The surface covered by the binder was a mostly helical face of a DUF1476 domain-containing protein from Pseudovibrio, where a nonpolar patch lay among charged side chains and beside the C-terminus. A 71-residue minibinder rested two helices on it. All structures and binding outcomes described here were computed predictions, not measurements.

Target sequence: MTTFDNREKSFEHGFAIGSELAFKARARRNQMIGLWAGEKLGMDAAAADAYASELVALDLKPEADDVVFERIAEDFAKAGVAQSHHQIRRNMMQMQIEAERQVRESV

Starting binder sequence: HEEEEEEEEEEEKKRLIRAIKIEIQWIIILIKALEVVKNEPNPDERIIRRIEIIIKISIGRLIEQIRKLLA

This is the structural model for those sequences.
């Protein structure tokens, strides 16, 4: 109980400037990878935007690692999208780098 | 050296404009994610509050960036 309570307070405490920038970069990456994944799933622009918003929201909830990757990998497998786990991870890494660049440029 | 200062001021103004655009896009991303969480069958109030706090911080930063641009 106290351990979980401390984790929640640590999250709130971690919204200092540096933690805010990391959080922004992660959310922007999730938006970008969600738009990319939505396109691969055959979604139109509005549906891809909603899918990306779901991924951003999903990543805000869990404390477990990499729920965004797992959601995309599952959706691709169900839809028969010809993108490997490696391709998804590579694109997420590239989008993380770009999101971090954008956030650093904003300050 | 005065030409360098003018170029630096113009680059800073451009940097602030880019930062403002990015902050607005960031706030839009968070508002859309908040809508997703609020529309779930059992919305988690802890997550809603977390997102709302981040939005408030982002709005405050946007206001400060605008103040710097207009100064």
């Amino acid at each position: 109980m106290t351990t979980f309570d401390n984790r929640e307070k640590s999250f709130e405490h971690g919204f200092a400037i540096g933690s805010e920038l990391a959080f922004k970069a992660r959310a922007r990456r999730n938006q970008m990878i969600g738009l990319w994944a939505g396109e691969k799933l055959g979604m139109d622009a509005a549906a891809a935007d909603a899918y990306a918003s779901e991924l951003v929201a999903l990543d805000l909830k869990p404390e477990a690692d990499d729920v965004v990757f797992e959601r995309i990998a599952e959706d691709f497998a169900k839809a028969g999208v010809a993108q490997s786990h490696h391709q998804i991870r590579r694109n997420m890494m590239q989008m993380q780098i770009e999101a971090e660049r954008q956030v650093r440029e904003s300050v | 050296h005065e030409e360098e200062e003018e170029e630096e001021e113009e680059e800073e103004k451009k940097r602030l404009i880019r930062a403002i655009k990015i902050e607005i896009q960031w706030i839009i991303i968070l508002i859309k994610a908040l809508e997703v969480v609020k529309n779930e069958p059992n919305p988690d109030e802890r997550i809603i509050r977390r997102i709302e706090i981040i939005i408030k911080i982002s709005i405050g930063r946007l206001i400060e960036q605008i103040r710097k641009l207009l100064a």

The binder's first helix reached from the target's Ser106, past Lys24, to Val56 and Ala57. Its second helix covered the target's Phe23 and Leu60. Each variant was made from, and compared with, the best design up to that point, called the baseline.

## Variant 1: L30F and I57S

Together, L30F and I57S were predicted to improve binding greatly. In the first helix, Leu30 had touched the target's Phe23, whereas Phe30 lay against Lys24 and Ala27. In the second, Ile57 had only grazed the target, but Ser57 hydrogen-bonded to its Glu20. A broader nonpolar face and a polar partner for the carboxylate may both have helped. Both replacements entered the baseline.

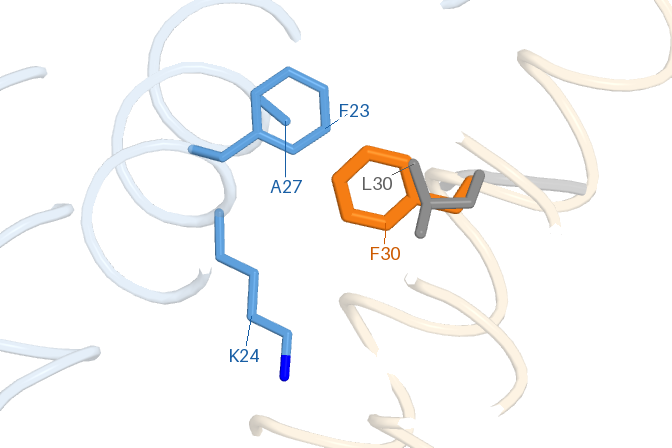
L30F beside Phe23, Lys24 and Ala27 of the target, with the old side chain gray, the new one orange and target residues blue. In every panel, a dashed line is a polar contact in that particular model; the text counts only contacts that most of the models share.

## Variant 2: A33V and I47L

The predicted effect of A33V with I47L was strongly negative. Val33 kept alanine's contacts with the target's Val56 and Ala57, while Leu47, in the second helix, retained the target's Leu60 but lost Lys61. The binder's Val36 also left the target's Ser53. Branched valine may have crowded a closely fitting site, although its effect was not isolated.

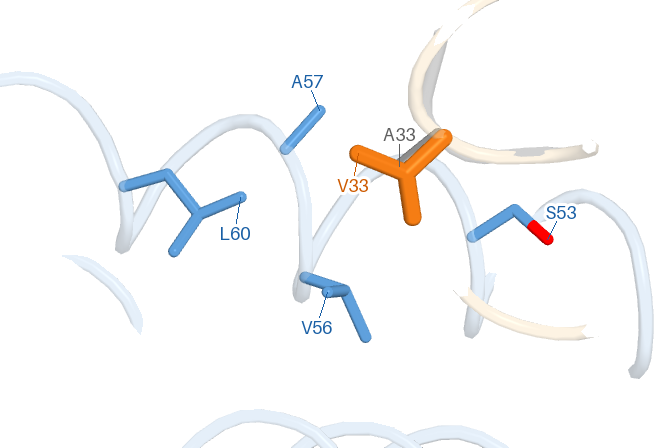
A33V among the target's Ser53, Val56, Ala57 and Leu60.

## Variant 3: R18N and F30Y

Combining R18N and F30Y was predicted to be highly damaging. Asn18, like the arginine, hardly reached the target's Glu105. Tyr30 stayed on the target's Ala27 but exchanged Lys24 for Phe23, and the binder's Ser58 lost its hydrogen bond to that lysine. The added hydroxyl was possibly ill suited to these largely nonpolar surroundings.

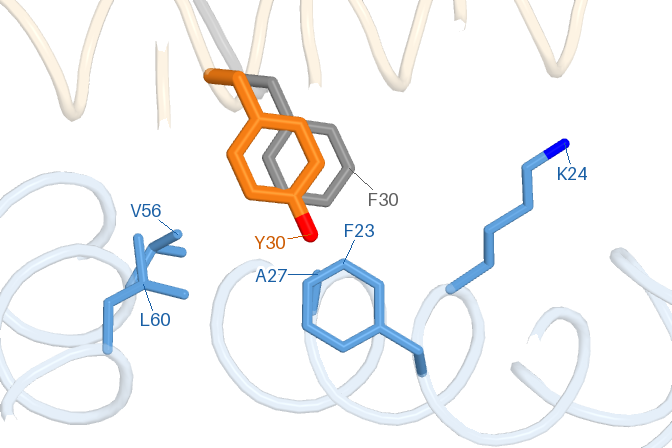
F30Y with the target's Phe23, Lys24 and Ala27.

## Variant 4: I29R and E40D

I29R and E40D were predicted to impair binding severely. Ile29 had nestled against the target's Arg28, Gln31 and Val56, while Glu40, in the binder's loop, had just brushed Lys61. The variant could not be placed reliably on the target, so its contacts were unknown. One plausible cause was a new positive charge beside the target's Arg28.

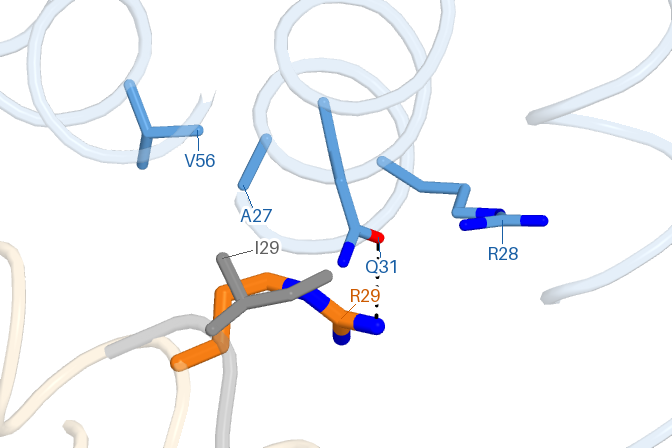
I29R near the target's Arg28, Gln31 and Val56.

## Variant 5: R15Q and A19H

For R15Q with A19H, the predicted effect was negative. Gln15 gave up arginine's hydrogen bond to the backbone of the target's Val107. One turn along, His19 kept alanine's contact with the target's Ser106 and bonded to the Glu105 backbone. However, the binder's Ile22 and Gln65 lost contacts with the target's Gln102 and Ser106, respectively, suggesting that the ring disturbed the local fit.

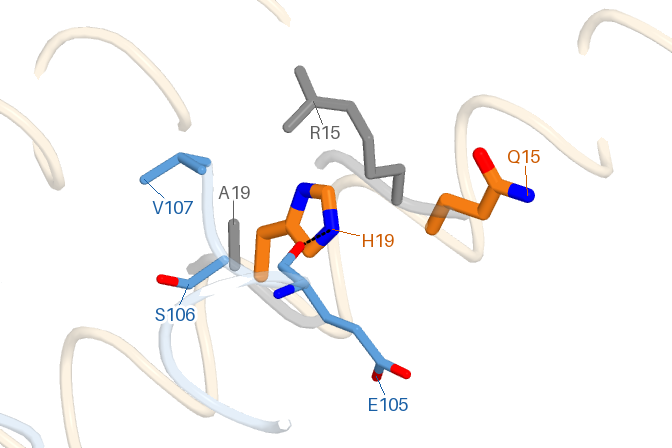
A19H and R15Q beside the target's Glu105, Ser106 and Val107.

## Variant 6: R18K and R61Q

The pair R18K and R61Q was predicted to be tolerated, without advantage, and the baseline stood. Lys18 turned a marginal contact with the target's Glu105 into a salt bridge. Gln61 removed a positive charge near the target's Lys24 but surrendered a hydrogen bond to the Ser106 backbone. Gains and losses may have cancelled.

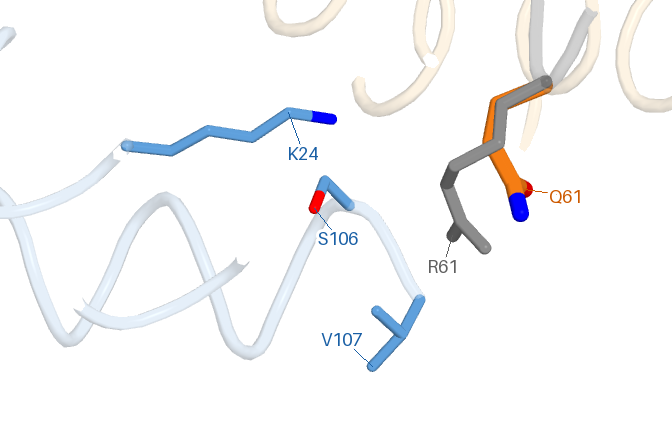
R61Q with the target's Lys24, Ser106 and Val107.

## Variant 7: I22T, R46L and S58Y

I22T, R46L and S58Y were jointly predicted to be damaging. The smaller Thr22 kept the target's Ser106 but lost Gln102. Leu46, replacing a scarcely engaged arginine, reached the target's Phe4 and Glu8. Tyr58 traded serine's hydrogen bond to the target's Lys24 for one to the Glu20 backbone, and leaned on both residues and Phe15. The added contacts apparently did not repay what was disturbed.

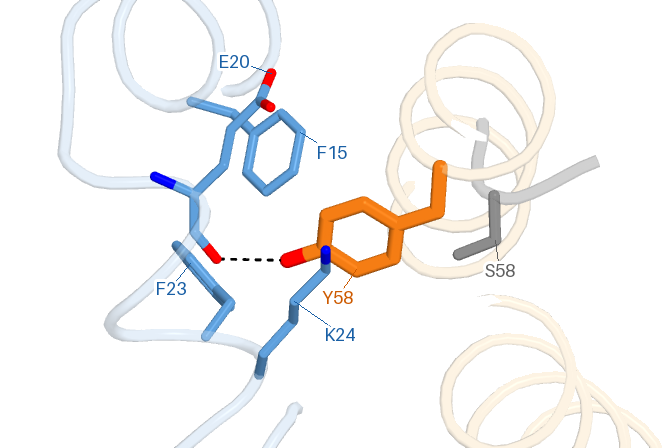
S58Y among the target's Phe15, Glu20, Phe23 and Lys24.

## Variant 8: R18Q and E40Y

R18Q with E40Y left predicted binding essentially unchanged, and neither was retained. Gln18 remained at the fringe of the target's Glu105, while the loop's Tyr40 skimmed the target's Glu54, Ala57 and Leu58 instead of Lys61. An aromatic ring presumably offered little where it found so little to rest on.

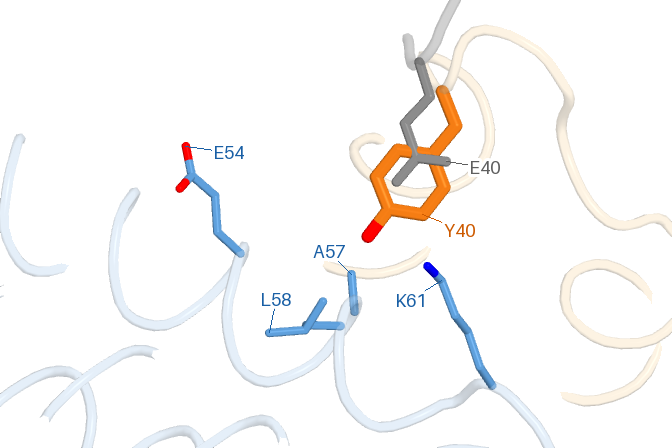
E40Y near the target's Glu54, Ala57, Leu58 and Lys61.

## Variant 9: E23W and S57H

The replacements E23W and S57H were predicted to impair binding. Trp23 lay against the target's Lys24, with which glutamate had formed a salt bridge. His57 touched the target's Phe15 instead of bonding to Glu20, and the binder's Ser58 lost its bond to the target's Lys24. Exchanging several polar interactions for bulky ring contacts seemed a poor trade.

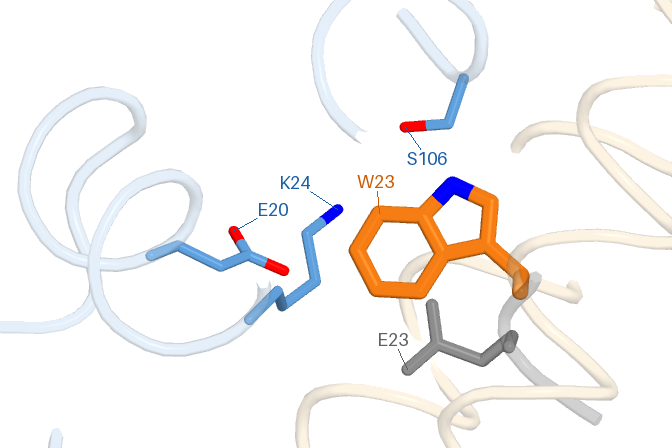
E23W beside the target's Glu20, Lys24 and Ser106.

## Variant 10: R15A, F30Y and E40S

R15A, F30Y and E40S had a negative predicted effect. Neither Ala15 nor Ser40 held a lasting contact. Tyr30 kept the target's Ala27 but moved from Lys24 to Val56, and the binder's Ala19 and Trp26 left the target's Ser106. Tyrosine had now twice accompanied a setback and the loss of the ring's lysine contact, though never as the sole replacement.

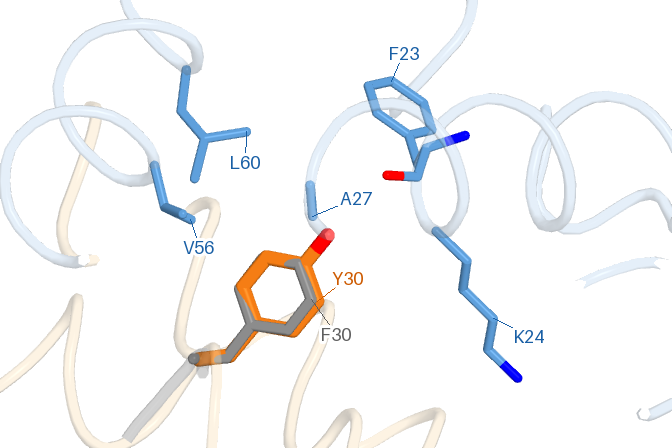
F30Y among the target's Lys24, Ala27, Val56 and Leu60.

## Variant 11: R15V and E40M

R15V and E40M were predicted to be tolerated, leaving the baseline in place. Val15 could not reproduce arginine's hydrogen bond to the target's Val107 backbone, and Met40 made only a glancing contact with the target's Ala57. That bond therefore appeared dispensable, which shifted suspicion in variant 5 toward A19H.

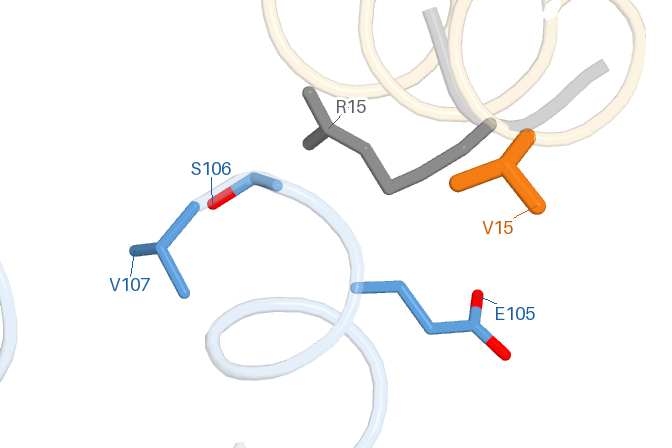
R15V near the target's Glu105, Ser106 and Val107.

## Variant 12: V36I and S57R

The predicted effect of V36I with S57R was neutral, and the pair was not kept. Ile36 covered the target's Ser53, Glu54 and Ala57, just as valine had. Arg57 replaced serine's hydrogen bond to the target's Glu20 with a salt bridge, suggesting that either polar partner could serve this carboxylate.

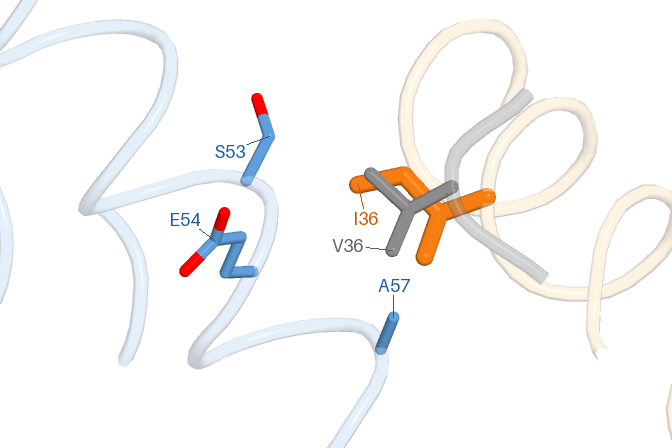
V36I with the target's Ser53, Glu54 and Ala57.

## Variant 13: A19D and K32E

Introducing A19D and K32E was predicted to be severely damaging. Lys32 had formed a salt bridge with the target's Asp49, whereas Glu32 hydrogen-bonded to Ser53. Asp19 still touched the target's Ser106, but brought a carboxylate toward Glu105 and the C-terminus. Repulsion at either of these first-helix sites could have contributed.

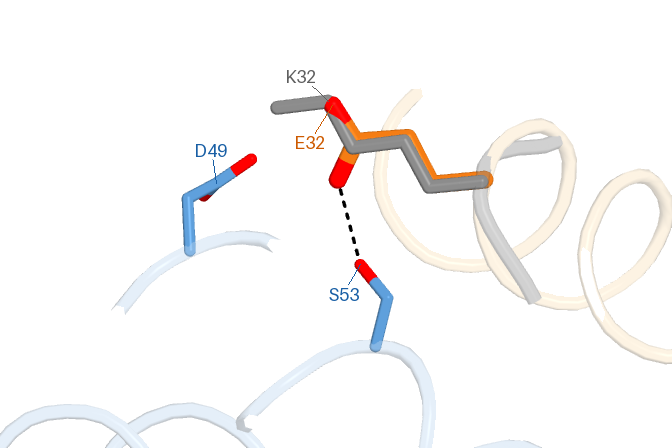
K32E beside the target's Asp49 and Ser53.

## Variant 14: W26L and R50K

W26L with R50K was predicted to be advantageous. Leu26 preserved tryptophan's packing against the target's Lys24 and Val103, while giving up Ser106 and a hydrogen bond to the Lys24 backbone. Lys50 rested on the target's Phe23, as arginine had, and the binder's Arg18 gained a salt bridge to the target's Glu105. The smaller leucine may have let the first helix settle, but the contacts did not fully explain the gain. Both replacements joined the baseline.

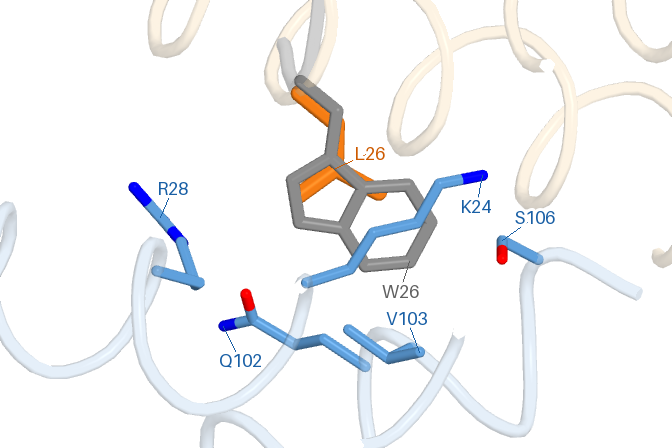
W26L among the target's Lys24, Arg28, Val103 and Ser106.

## Variant 15: Q25A and R61Q

With Q25A and R61Q, predicted binding stayed about level, so the baseline was unchanged. Ala25 gave up a faint contact with the target's Arg28. Gln61 left the target's Val107 and hydrogen-bonded to Lys24, where arginine had presented a like charge. As in variant 6, removing that apparent repulsion brought no net benefit.

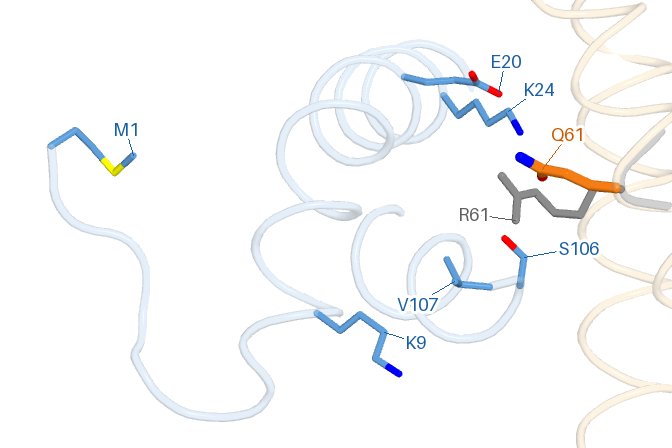
R61Q with the target's Glu20, Lys24, Ser106 and Val107.

## Variant 16: E23Q, Q25L and E40K

For E23Q, Q25L and E40K, the predicted effect was positive. Gln23 exchanged a salt bridge with the target's Lys24 for a hydrogen bond to the Ser106 backbone. Leu25 lay against the target's Arg28, which glutamine had hardly reached. Lys40 had no stable partner, whereas Glu40 in this baseline had paired with the target's Lys61. The new packing and backbone bond may have outweighed two salt bridges, which often contribute little when exposed to water. All three replacements were kept.

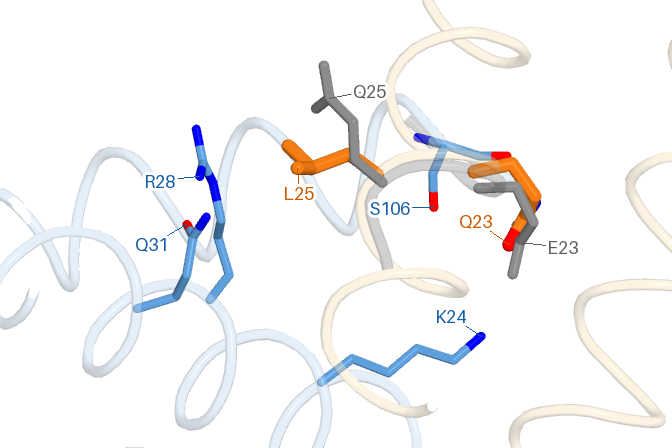
E23Q and Q25L beside the target's Lys24, Arg28, Gln31 and Ser106.

## What the predictions favored

Variant 16 was the best design overall, predicted to bind far better than the start and with a confidently modelled interface. It carried E23Q, Q25L, W26L, L30F, E40K, R50K and I57S.

Final binder sequence: HEEEEEEEEEEEKKRLIRAIKIQILLIIIFIKALEVVKNKPNPDERIIRKIEIIIKSSIGRLIEQIRKLLA

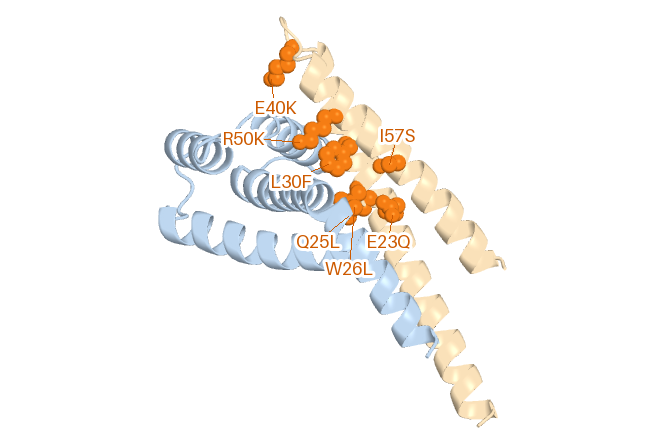
The final complex, with the target pale blue, the binder pale orange and side chains differing from the start as orange spheres.

Because replacements always came in groups, the preferences of single positions remained inferences. The predictions favored a nonpolar ridge on the binder's first helix: phenylalanine at 30 over the target's Phe23, Lys24 and Ala27, and aliphatic side chains at 22, 25, 26 and 29 against the target's Gln102, Val103, Lys24, Arg28 and Val56. Alanine suited binder positions 19 and 33, and either valine or isoleucine suited 36. From the second helix, Ile47 and Ile51 covered the target's Leu60, while Lys50 and Ile54 covered its Phe23.

Around this core, the favored polar groups were a positive charge at binder position 32 for the target's Asp49, glutamine at 23 for its Ser106 backbone, serine at 58 for its Lys24, and serine or arginine at 57 near its Glu20. Binder positions 15, 18, 40 and 61 were more forgiving. The predictions argued against tyrosine at 30, arginine at 29, acidic residues at 19 and 32, and extra bulk at 19, 33 or 58, even where a larger side chain made new contacts.